# Interface edits in a minibinder against riboflavin synthase

The target was riboflavin synthase from Bacillus subtilis.

Target sequence: MFTGIIEETGTIESMKKAGHAMALTIKCSKILEDVHLGDSIAVNGICLTVTDFTKNQFTVDVMPETVKATSLNDLTKGSKVNLERAMAANGRFGGHFVSGHVDGTAEITRIEEKSNAVYYDLKMDPSLTKTLVLKGSITVDGVSLTIFGLTEDTVTISLIPHTISETIFSEKTIGSKVNIECDMIGKYMYRFLHKANENKTQQTITKAFLSENGF

Starting binder sequence: GPAEEEAFLDAAYARAEEVKDEKMAELEQVVDDIYEAQASFYQEMLGKDPKSEEFQKEFEETSAYQAEKMKELAALLERIVLSQNIMDNVKLQQ

This is the structural model for those sequences.
């Protein structure tokens, strides 16, 4: 479980094949202050498990399918990544912060400065936007943000200069790919309503039926 | 007779619509409560040490609150779906 507040940006040192996985090595400093093998760290919003570390870097194993399905596919040595350590949670109560399970990707199609904020348009598959609500939450490369605009295939977010400077958004340009995690509330409501529509049955409406169901 | 059945179905439809509208309004408030709790967490905890007891306790309490609100959300969605199904089935019977 993650908060969606980025703790530091790290730098990709290497991406190498390691058996059936990819070994991703990341340089950083703050994240490593209390790191242990097996810890979960979100890298651009992707929950990954630490397999090795030193004073100034850590390594995670990533399945090739995850690389292909996320913005990790665009990274090279020297690329910056958003980092957040996992919060201590035993999984008995699921809050609706950031899970670290990316739902898909989006492309930045517009960047516009207005007053004290920078607005980004994120174009994505309509299957992702169906679970989103205006004024709701969306996580972009591990940064939890408020939705300011929403169409069938585009989400508009707004970032203040501090957030840009403390995250990889300072390096993002039009055409950049970003990881998307849709808000759990929207995903739950969409899944619930979709399942209910598929399970729709004819029901004779009688006085007994209404009474039994509190109508 | 036929007139009595039609009046019953009209009343059932109207009641189901009333319940649906009430539960939709309650659903909107529950969603707002969840987002307000998250925003309050960010306002209070931004810039604090995420490894501190204070940060971890507040994260756990906010998460627990939101989990309870999700149970309320689920119950409301069930009532809304049922109300809509009643409305749909009344139309089929008419």
């Amino acid at each position: 479980m993650f908060t969606g507040i980025i703790e530091e940006t790290g730098t990709i040192e290497s991406m190498k094949k390691a058996g059936h996985a990819m070994a991703l090595t990341i340089k950083c400093s703050k994240i490593l202050e209390d790191v242990h093998l097996g810890d979960s760290i979100a890298v651009n919003g992707i929950c990954l498990t630490v397999t090795d570390f030193t004073k100034n870097q850590f390594t995670v194993d990533v399945m090739p399918e995850t690389v292909k399905a996320t913005s990790l596919n665009d990274l090279t040595k020297g690329s910056k990544v958003n980092l957040e350590r996992a919060m201590a949670a035993n999984g008995r109560f699921g809050g609706h912060f950031v899970s670290g399970h990316v739902d898909g990707t989006a492309e930045i199609t517009r960047i516009e400065e207005k007053s004290n904020a920078v607005y980004y348009d994120l174009k994505m598959d309509p299957s992702l936007t169906k679970t989103l609500v205006l004024k709701g939450s969306i996580t972009v490369d591990g940064v939890s943000l408020t939705i300011f605009g929403l169409t069938e295939d585009t989400v508009t977010i707004s970032l203040i200069p501090h957030t840009i400077s403390e995250t990889i958004f300072s390096e993002k340009t039009i055409g950049s790919k970003v990881n998307i995690e849709c808000d759990m509330i929207g995903k739950y409501m969409y899944r619930f309503l979709h399942k209910a529509n598929e399970n729709k049955t004819q029901q004779t409406i009688t006085k007994a039926f209404l009474s039994e169901n509190g109508f | 007779g036929p007139a009595e059945e039609e009046a019953f179905l009209d009343a059932a439809y109207a009641r189901a619509e009333e319940v649906k509208d009430e539960k939709m309004a309650e659903l909107e408030q529950v969603v707002d409560d969840i987002y307000e709790a998250q925003a309050s967490f960010y306002q209070e905890m931004l810039g604090k040490d995420p490894k501190s007891e204070e940060f971890q306790k507040e994260f756990e309490e906010t998460s627990a609150y939101q989990a309870e609100k999700m149970k309320e959300l689920a119950a409301l969605l069930e009532r809304i779906v049922l109300s809509q199904n009643i409305m749909d089935n009344v139309k089929l019977q008419q």

All structures and binding effects described here were computed, and however plausible, none was measured.

Step 1. The binder edits were arginine 15 to isoleucine, tyrosine 42 to histidine and proline 50 to glutamine. Arg15 had touched target Phe215, and Pro50 target Glu7; Tyr42 had hydrogen-bonded to target Thr3 and Ser144 beside Ile5 and Phe97. The combination was predicted to stabilize the complex and was kept. Ile15 retained its neighbor, His42 held only target Thr3 and Ile5, and Gln50 added a hydrogen bond to the Ile5 backbone, perhaps anchoring the binder's loop.

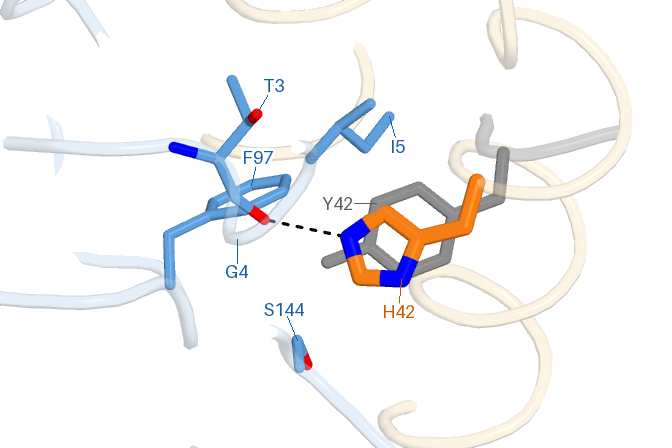
Tyrosine 42 to histidine near target Thr3, Ile5 and Ser144, with the old side chain gray, the new one orange and the target blue. In every panel, a dashed line is a polar contact in that particular model; a bond that most other predictions lack is treated as absent in the text.

Step 2. In the binder's second helix, phenylalanine 55 went to leucine, glutamate 60 to histidine and serine 63 to methionine. Phe55 had rested on target Thr3, Ile5 and Met87; the others had touched target Phe93, with Glu60 also bonding to Asn90. Against the best design so far, the result was computed to be unfavorable and was dropped. His60 and Met63 found additional partners, but Leu55 had no stable contact, a loss that may have outweighed those gains.

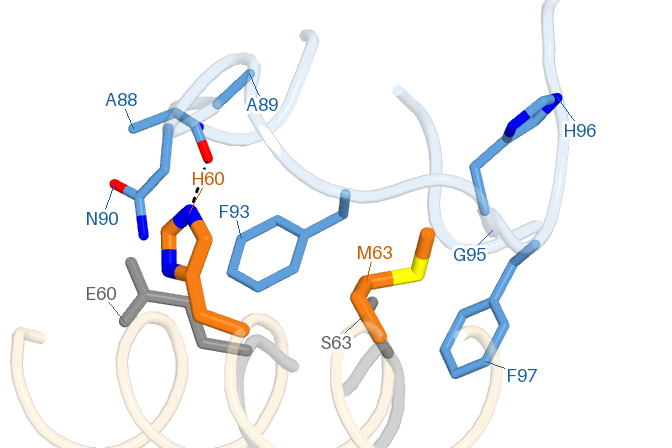
Serine 63 to methionine and glutamate 60 to histidine, near target Asn90, Phe93 and Phe97.

Step 3. Lysine 51 to phenylalanine was paired with phenylalanine 55 to proline. Lys51 had formed a salt bridge with target Asp34 near Arg85, while Phe55 had covered target Thr3, Ile5 and Met87. The pair was predicted to be deleterious and was discarded. Phe51 reached target Glu7, Arg85 and Met87, but Pro55 lost its hold and may also have distorted the helix.

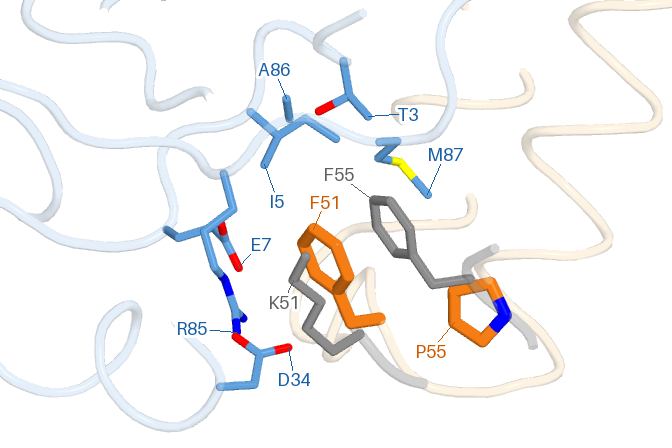
Lysine 51 to phenylalanine and phenylalanine 55 to proline, near target Ile5, Arg85 and Met87.

Step 4. Glutamate 78, against target Phe192, went to arginine, and glutamine 93, bonded to the backbone of target Ile205, to phenylalanine. The effect was predicted to be neutral, and neither edit was retained. Arg78 still met target Phe192, while Phe93 lay against target Gln203 and Thr204, possibly offsetting its lost hydrogen bond.

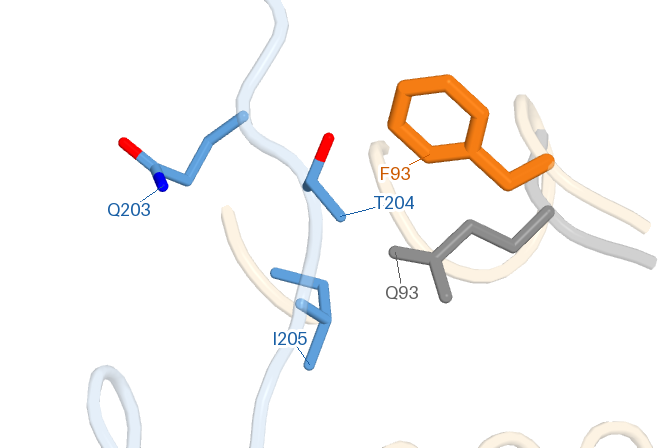
Glutamine 93 to phenylalanine, beside target Gln203, Thr204 and Ile205.

Step 5. Histidine 42 to arginine accompanied glutamate 78 to arginine. His42 had contacted target Thr3 and Ile5, and Glu78 target Phe192. Predicted to be beneficial, this became the best design so far. Arg42 hydrogen-bonded to target Ser137, Thr146 and the Ser144 backbone, while Arg78 kept the same partner. Arginine's reach into this polar strand surface may have helped, although neither edit was tested alone.

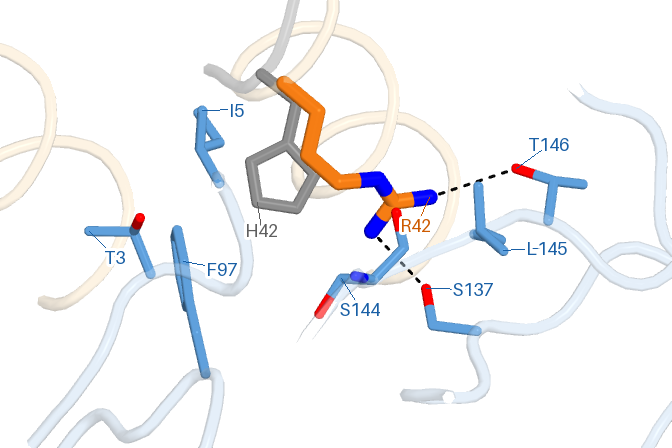
Histidine 42 to arginine, near target Ser137, Ser144 and Thr146.

Step 6. The edits were glutamine 38 to arginine and leucine 73 to isoleucine. Gln38 had hydrogen-bonded to target Ser137 and Asp183; Leu73 had leaned on target Tyr188 and Met189. The pair was computed to be favorable and was carried forward. Ile73 kept those neighbors, while Arg38 formed a salt bridge with target Asp183 and a hydrogen bond to the Phe97 backbone. Charge complementarity was a plausible contributor, though the isoleucine may also have mattered.

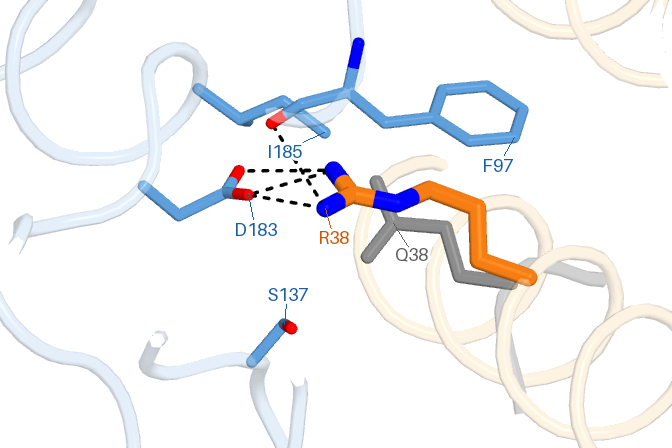
Glutamine 38 to arginine, near target Phe97, Ser137 and Asp183.

Step 7. Serine 63 went to glutamate, arginine 78 to leucine and leucine 92 to isoleucine. Ser63 had bonded to target Asn90 and the Gly95 backbone; the others had touched target Phe192 and Gln202, respectively. These edits were predicted to destabilize the complex and were set aside. Glu63 gained target Met1 and Phe97 but lost the backbone bond, Leu78 kept its partner, and Ile92 only grazed target Gln202. Placing a charge among nonpolar groups may have been costly.

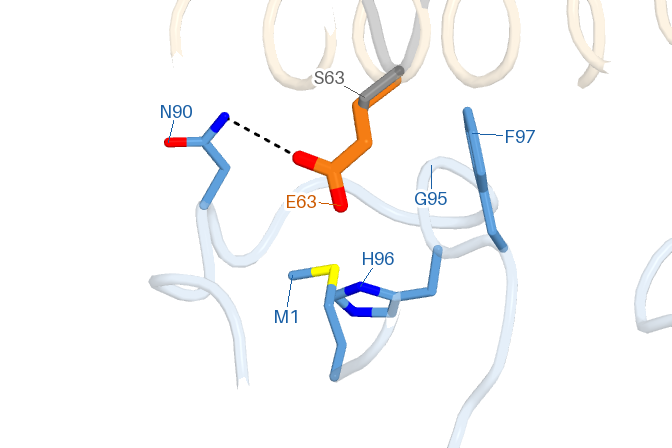
Serine 63 to glutamate, near target Met1, Asn90 and Gly95.

Step 8. Lysine 51, paired with target Asp34, went to glycine, and alanine 67, against target Arg92, to serine. No appreciable change was predicted, so the best design so far stood. Gly51 lost the salt bridge, while Ser67 bonded to the backbone of target Phe93. The bridge may have been worth little so near the like charge of target Arg85.

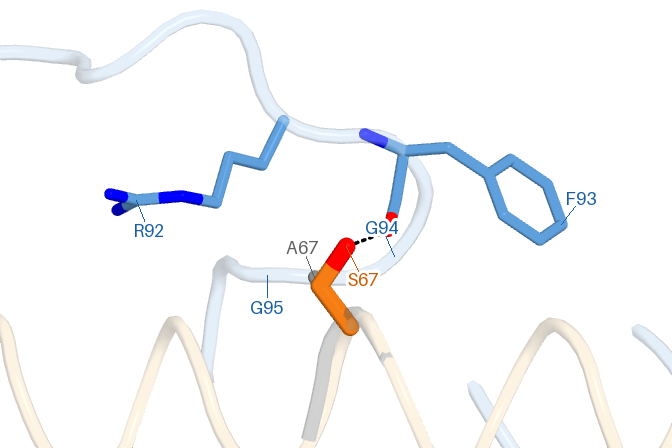
Alanine 67 to serine, beside target Arg92 and Phe93.

Step 9. This step combined alanine 16 to tyrosine, arginine 79 to tryptophan and asparagine 89 to serine. Ala16 had grazed target Phe215, Arg79 had bonded to the target backbone at Asn213, and Asn89 at Thr201 and Gln203. The set was predicted to be deleterious and was not kept. Tyr16 met target Phe215, but Trp79 had no lasting partner and Ser89 held only target Thr201, probably loosening the grip on the target's tail.

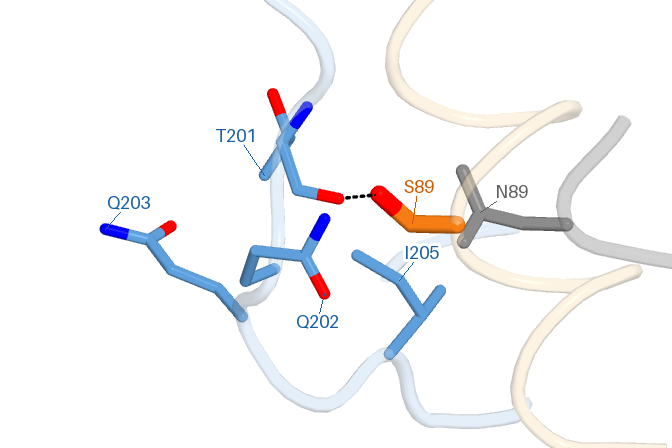
Asparagine 89 to serine, near target Thr201, Gln203 and Ile205.

Step 10. Leucine 46, against target His162, went to serine, and glutamate 60, bonded to target Asn90, to alanine. The variant was computed to be neutral and was not adopted. Ser46 merely brushed target Ile5 and Ala60 made no persistent contact, suggesting that the old interactions contributed little.

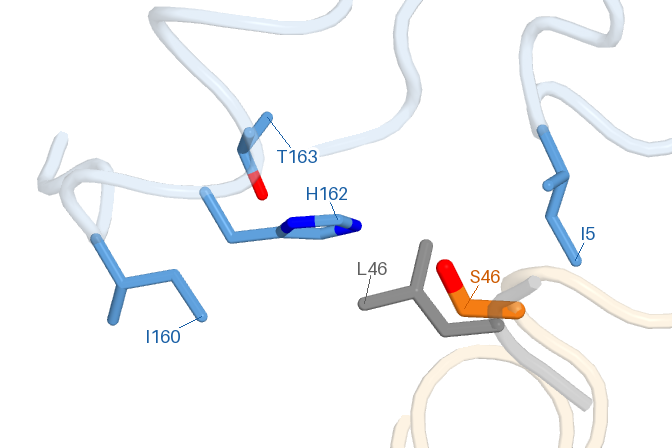
Leucine 46 to serine, near target Ile5 and His162.

Step 11. The edits were tyrosine 35 to serine, lysine 51 to histidine and asparagine 89 to tryptophan. Tyr35 had covered target Gly136, Ser137 and Ile185 and bonded to Asp183; Lys51 had paired with target Asp34, and Asn89 with the tail's backbone. Together they were predicted to destabilize the complex and were dropped. Ser35 bonded only to the backbone of target Lys135, His51 bonded to target Asp34 and Arg85, and Trp89 lay on target Ile205 and Leu210. Losing the tyrosine's fit or the asparagine's hydrogen bonds could explain the result.

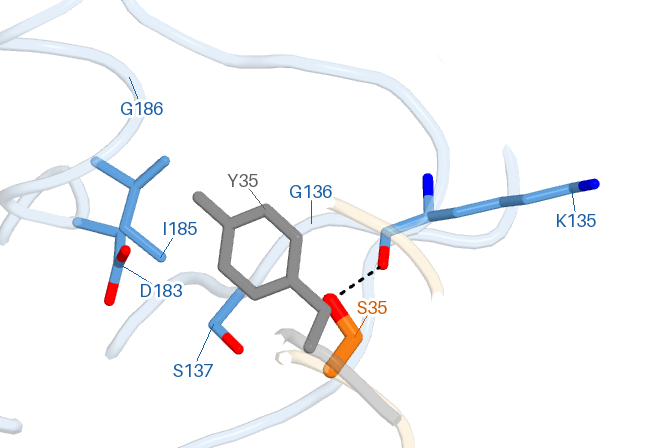
Tyrosine 35 to serine, near target Lys135, Asp183 and Ile185.

Step 12. Phenylalanine 8 to leucine came with arginine 42 to methionine. Phe8 had touched target Ile205, Thr206, Lys207 and Leu210; Arg42 had bonded to target Ser144 and Thr146. The prediction was neutral, and the edits were not kept. Leu8 held target Thr206 and Lys207, and Met42 only target Ile5. Binder Leu9 and Ala12 picked up target Ile205 and Leu210, perhaps compensating.

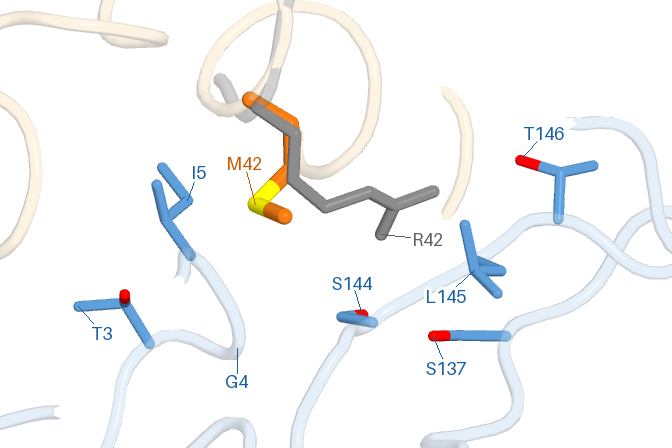
Arginine 42 to methionine, near target Ile5, Ser144 and Thr146.

Step 13. Lysine 51, salt-bridged to target Asp34, went to valine, and alanine 64, in faint contact with target Arg92, to tyrosine. Computed stability was essentially unchanged, and the best design so far remained. Val51 nearly lost contact while Tyr64 settled against target Arg92, again suggesting a dispensable salt bridge.

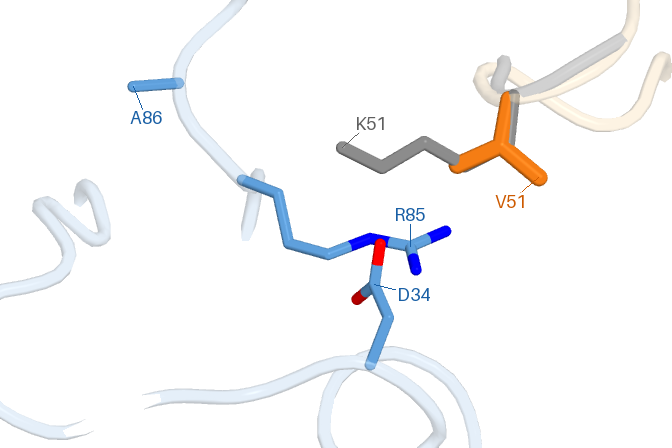
Lysine 51 to valine, near target Asp34 and Arg85.

Step 14. Arginine 38 went to glutamate, phenylalanine 59 to leucine and threonine 62 to alanine. All had touched target Phe97; Arg38 had also paired with target Asp183, and Phe59 had covered target Met1, Thr3 and Met87. The combination was computed to be unfavorable and was discarded. Glu38 brought a like charge near target Asp183, Leu59 lost target Met1, and Ala62 disengaged. Repulsion and thinner packing may both have contributed.

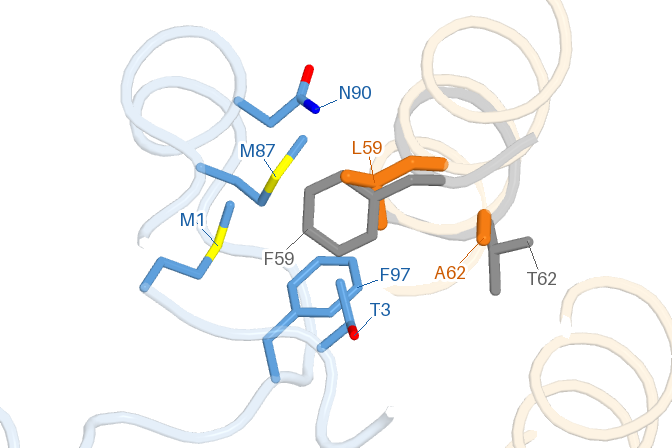
Phenylalanine 59 to leucine and threonine 62 to alanine, near target Met1, Met87 and Phe97.

Step 15. Tyrosine 35 to isoleucine was joined by phenylalanine 55 to valine. Tyr35 had bonded to target Asp183 beside Gly136 and Ile185, and Phe55 had covered target Thr3, Ile5 and Met87. A deleterious effect was predicted, and both edits were dropped. Ile35 only skimmed target Lys135 and Gly136, and Val55 target Met87; these branched side chains were probably too short to replace the rings.

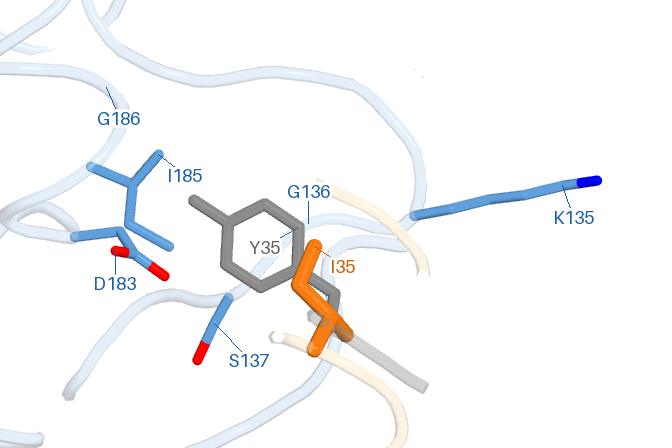
Tyrosine 35 to isoleucine, near target Lys135, Gly136 and Asp183.

Step 16. The edits were alanine 64 to leucine and methionine 70 to tryptophan. Ala64 had grazed target Arg92, and Met70 had nestled among target Gly94, Met184, Ile185 and Tyr188. The pair was predicted to destabilize the complex and was not retained. Leu64 engaged target Arg92 and Trp70 added target Phe93, but binder Arg38 and Gln66 lost hydrogen bonds to the target backbone. The bulky indole may have displaced its surroundings, though the contacts did not settle the cause.

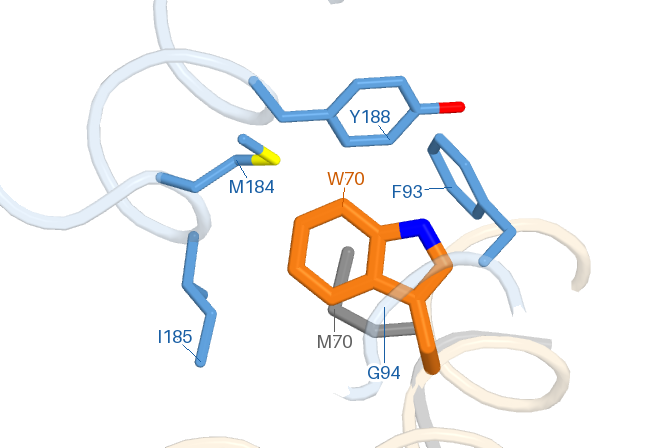
Methionine 70 to tryptophan, near target Phe93, Gly94 and Tyr188.

The overall best design came from step 6 and was predicted to form a far more stable complex than the starting binder. It carried Ile15, Arg38, Arg42, Gln50, Ile73 and Arg78, accumulated in steps 1, 5 and 6.

Final binder sequence: GPAEEEAFLDAAYAIAEEVKDEKMAELEQVVDDIYEARASFRQEMLGKDQKSEEFQKEFEETSAYQAEKMKEIAALLRRIVLSQNIMDNVKLQQ

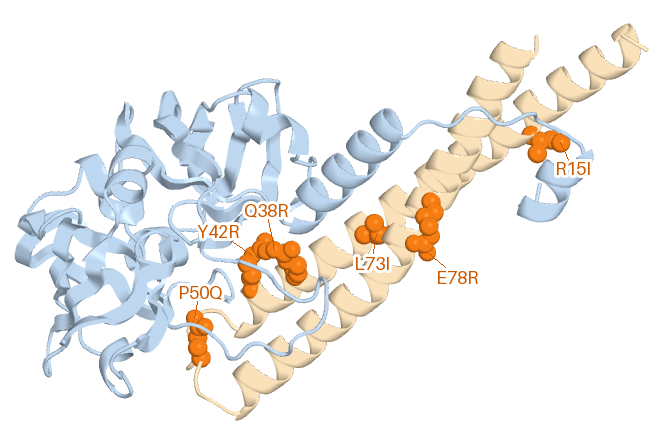
The final complex, with the target pale blue, the binder pale orange and the side chains that differ from the start as orange spheres.

Because edits came in groups, preferences at single positions remained inferences. The predictions favored aromatic rings at binder position 35, beside target Asp183 and Ile185, and at 55 and probably 59, over target Thr3 and Met87. They also favored a positive charge at binder position 38, facing target Asp183, and polar side chains that bond to the target backbone, as Gln50, Ser63, Arg79 and Asn89 did. Binder position 42 accepted a long side chain, either arginine or methionine, and positions 46, 51 and 60 appeared tolerant. Designs fared worse in the predictions when they shrank the rings at 35, 55 or 59, put an acid at 38 or 63, or introduced tryptophan at 70, 79 or 89.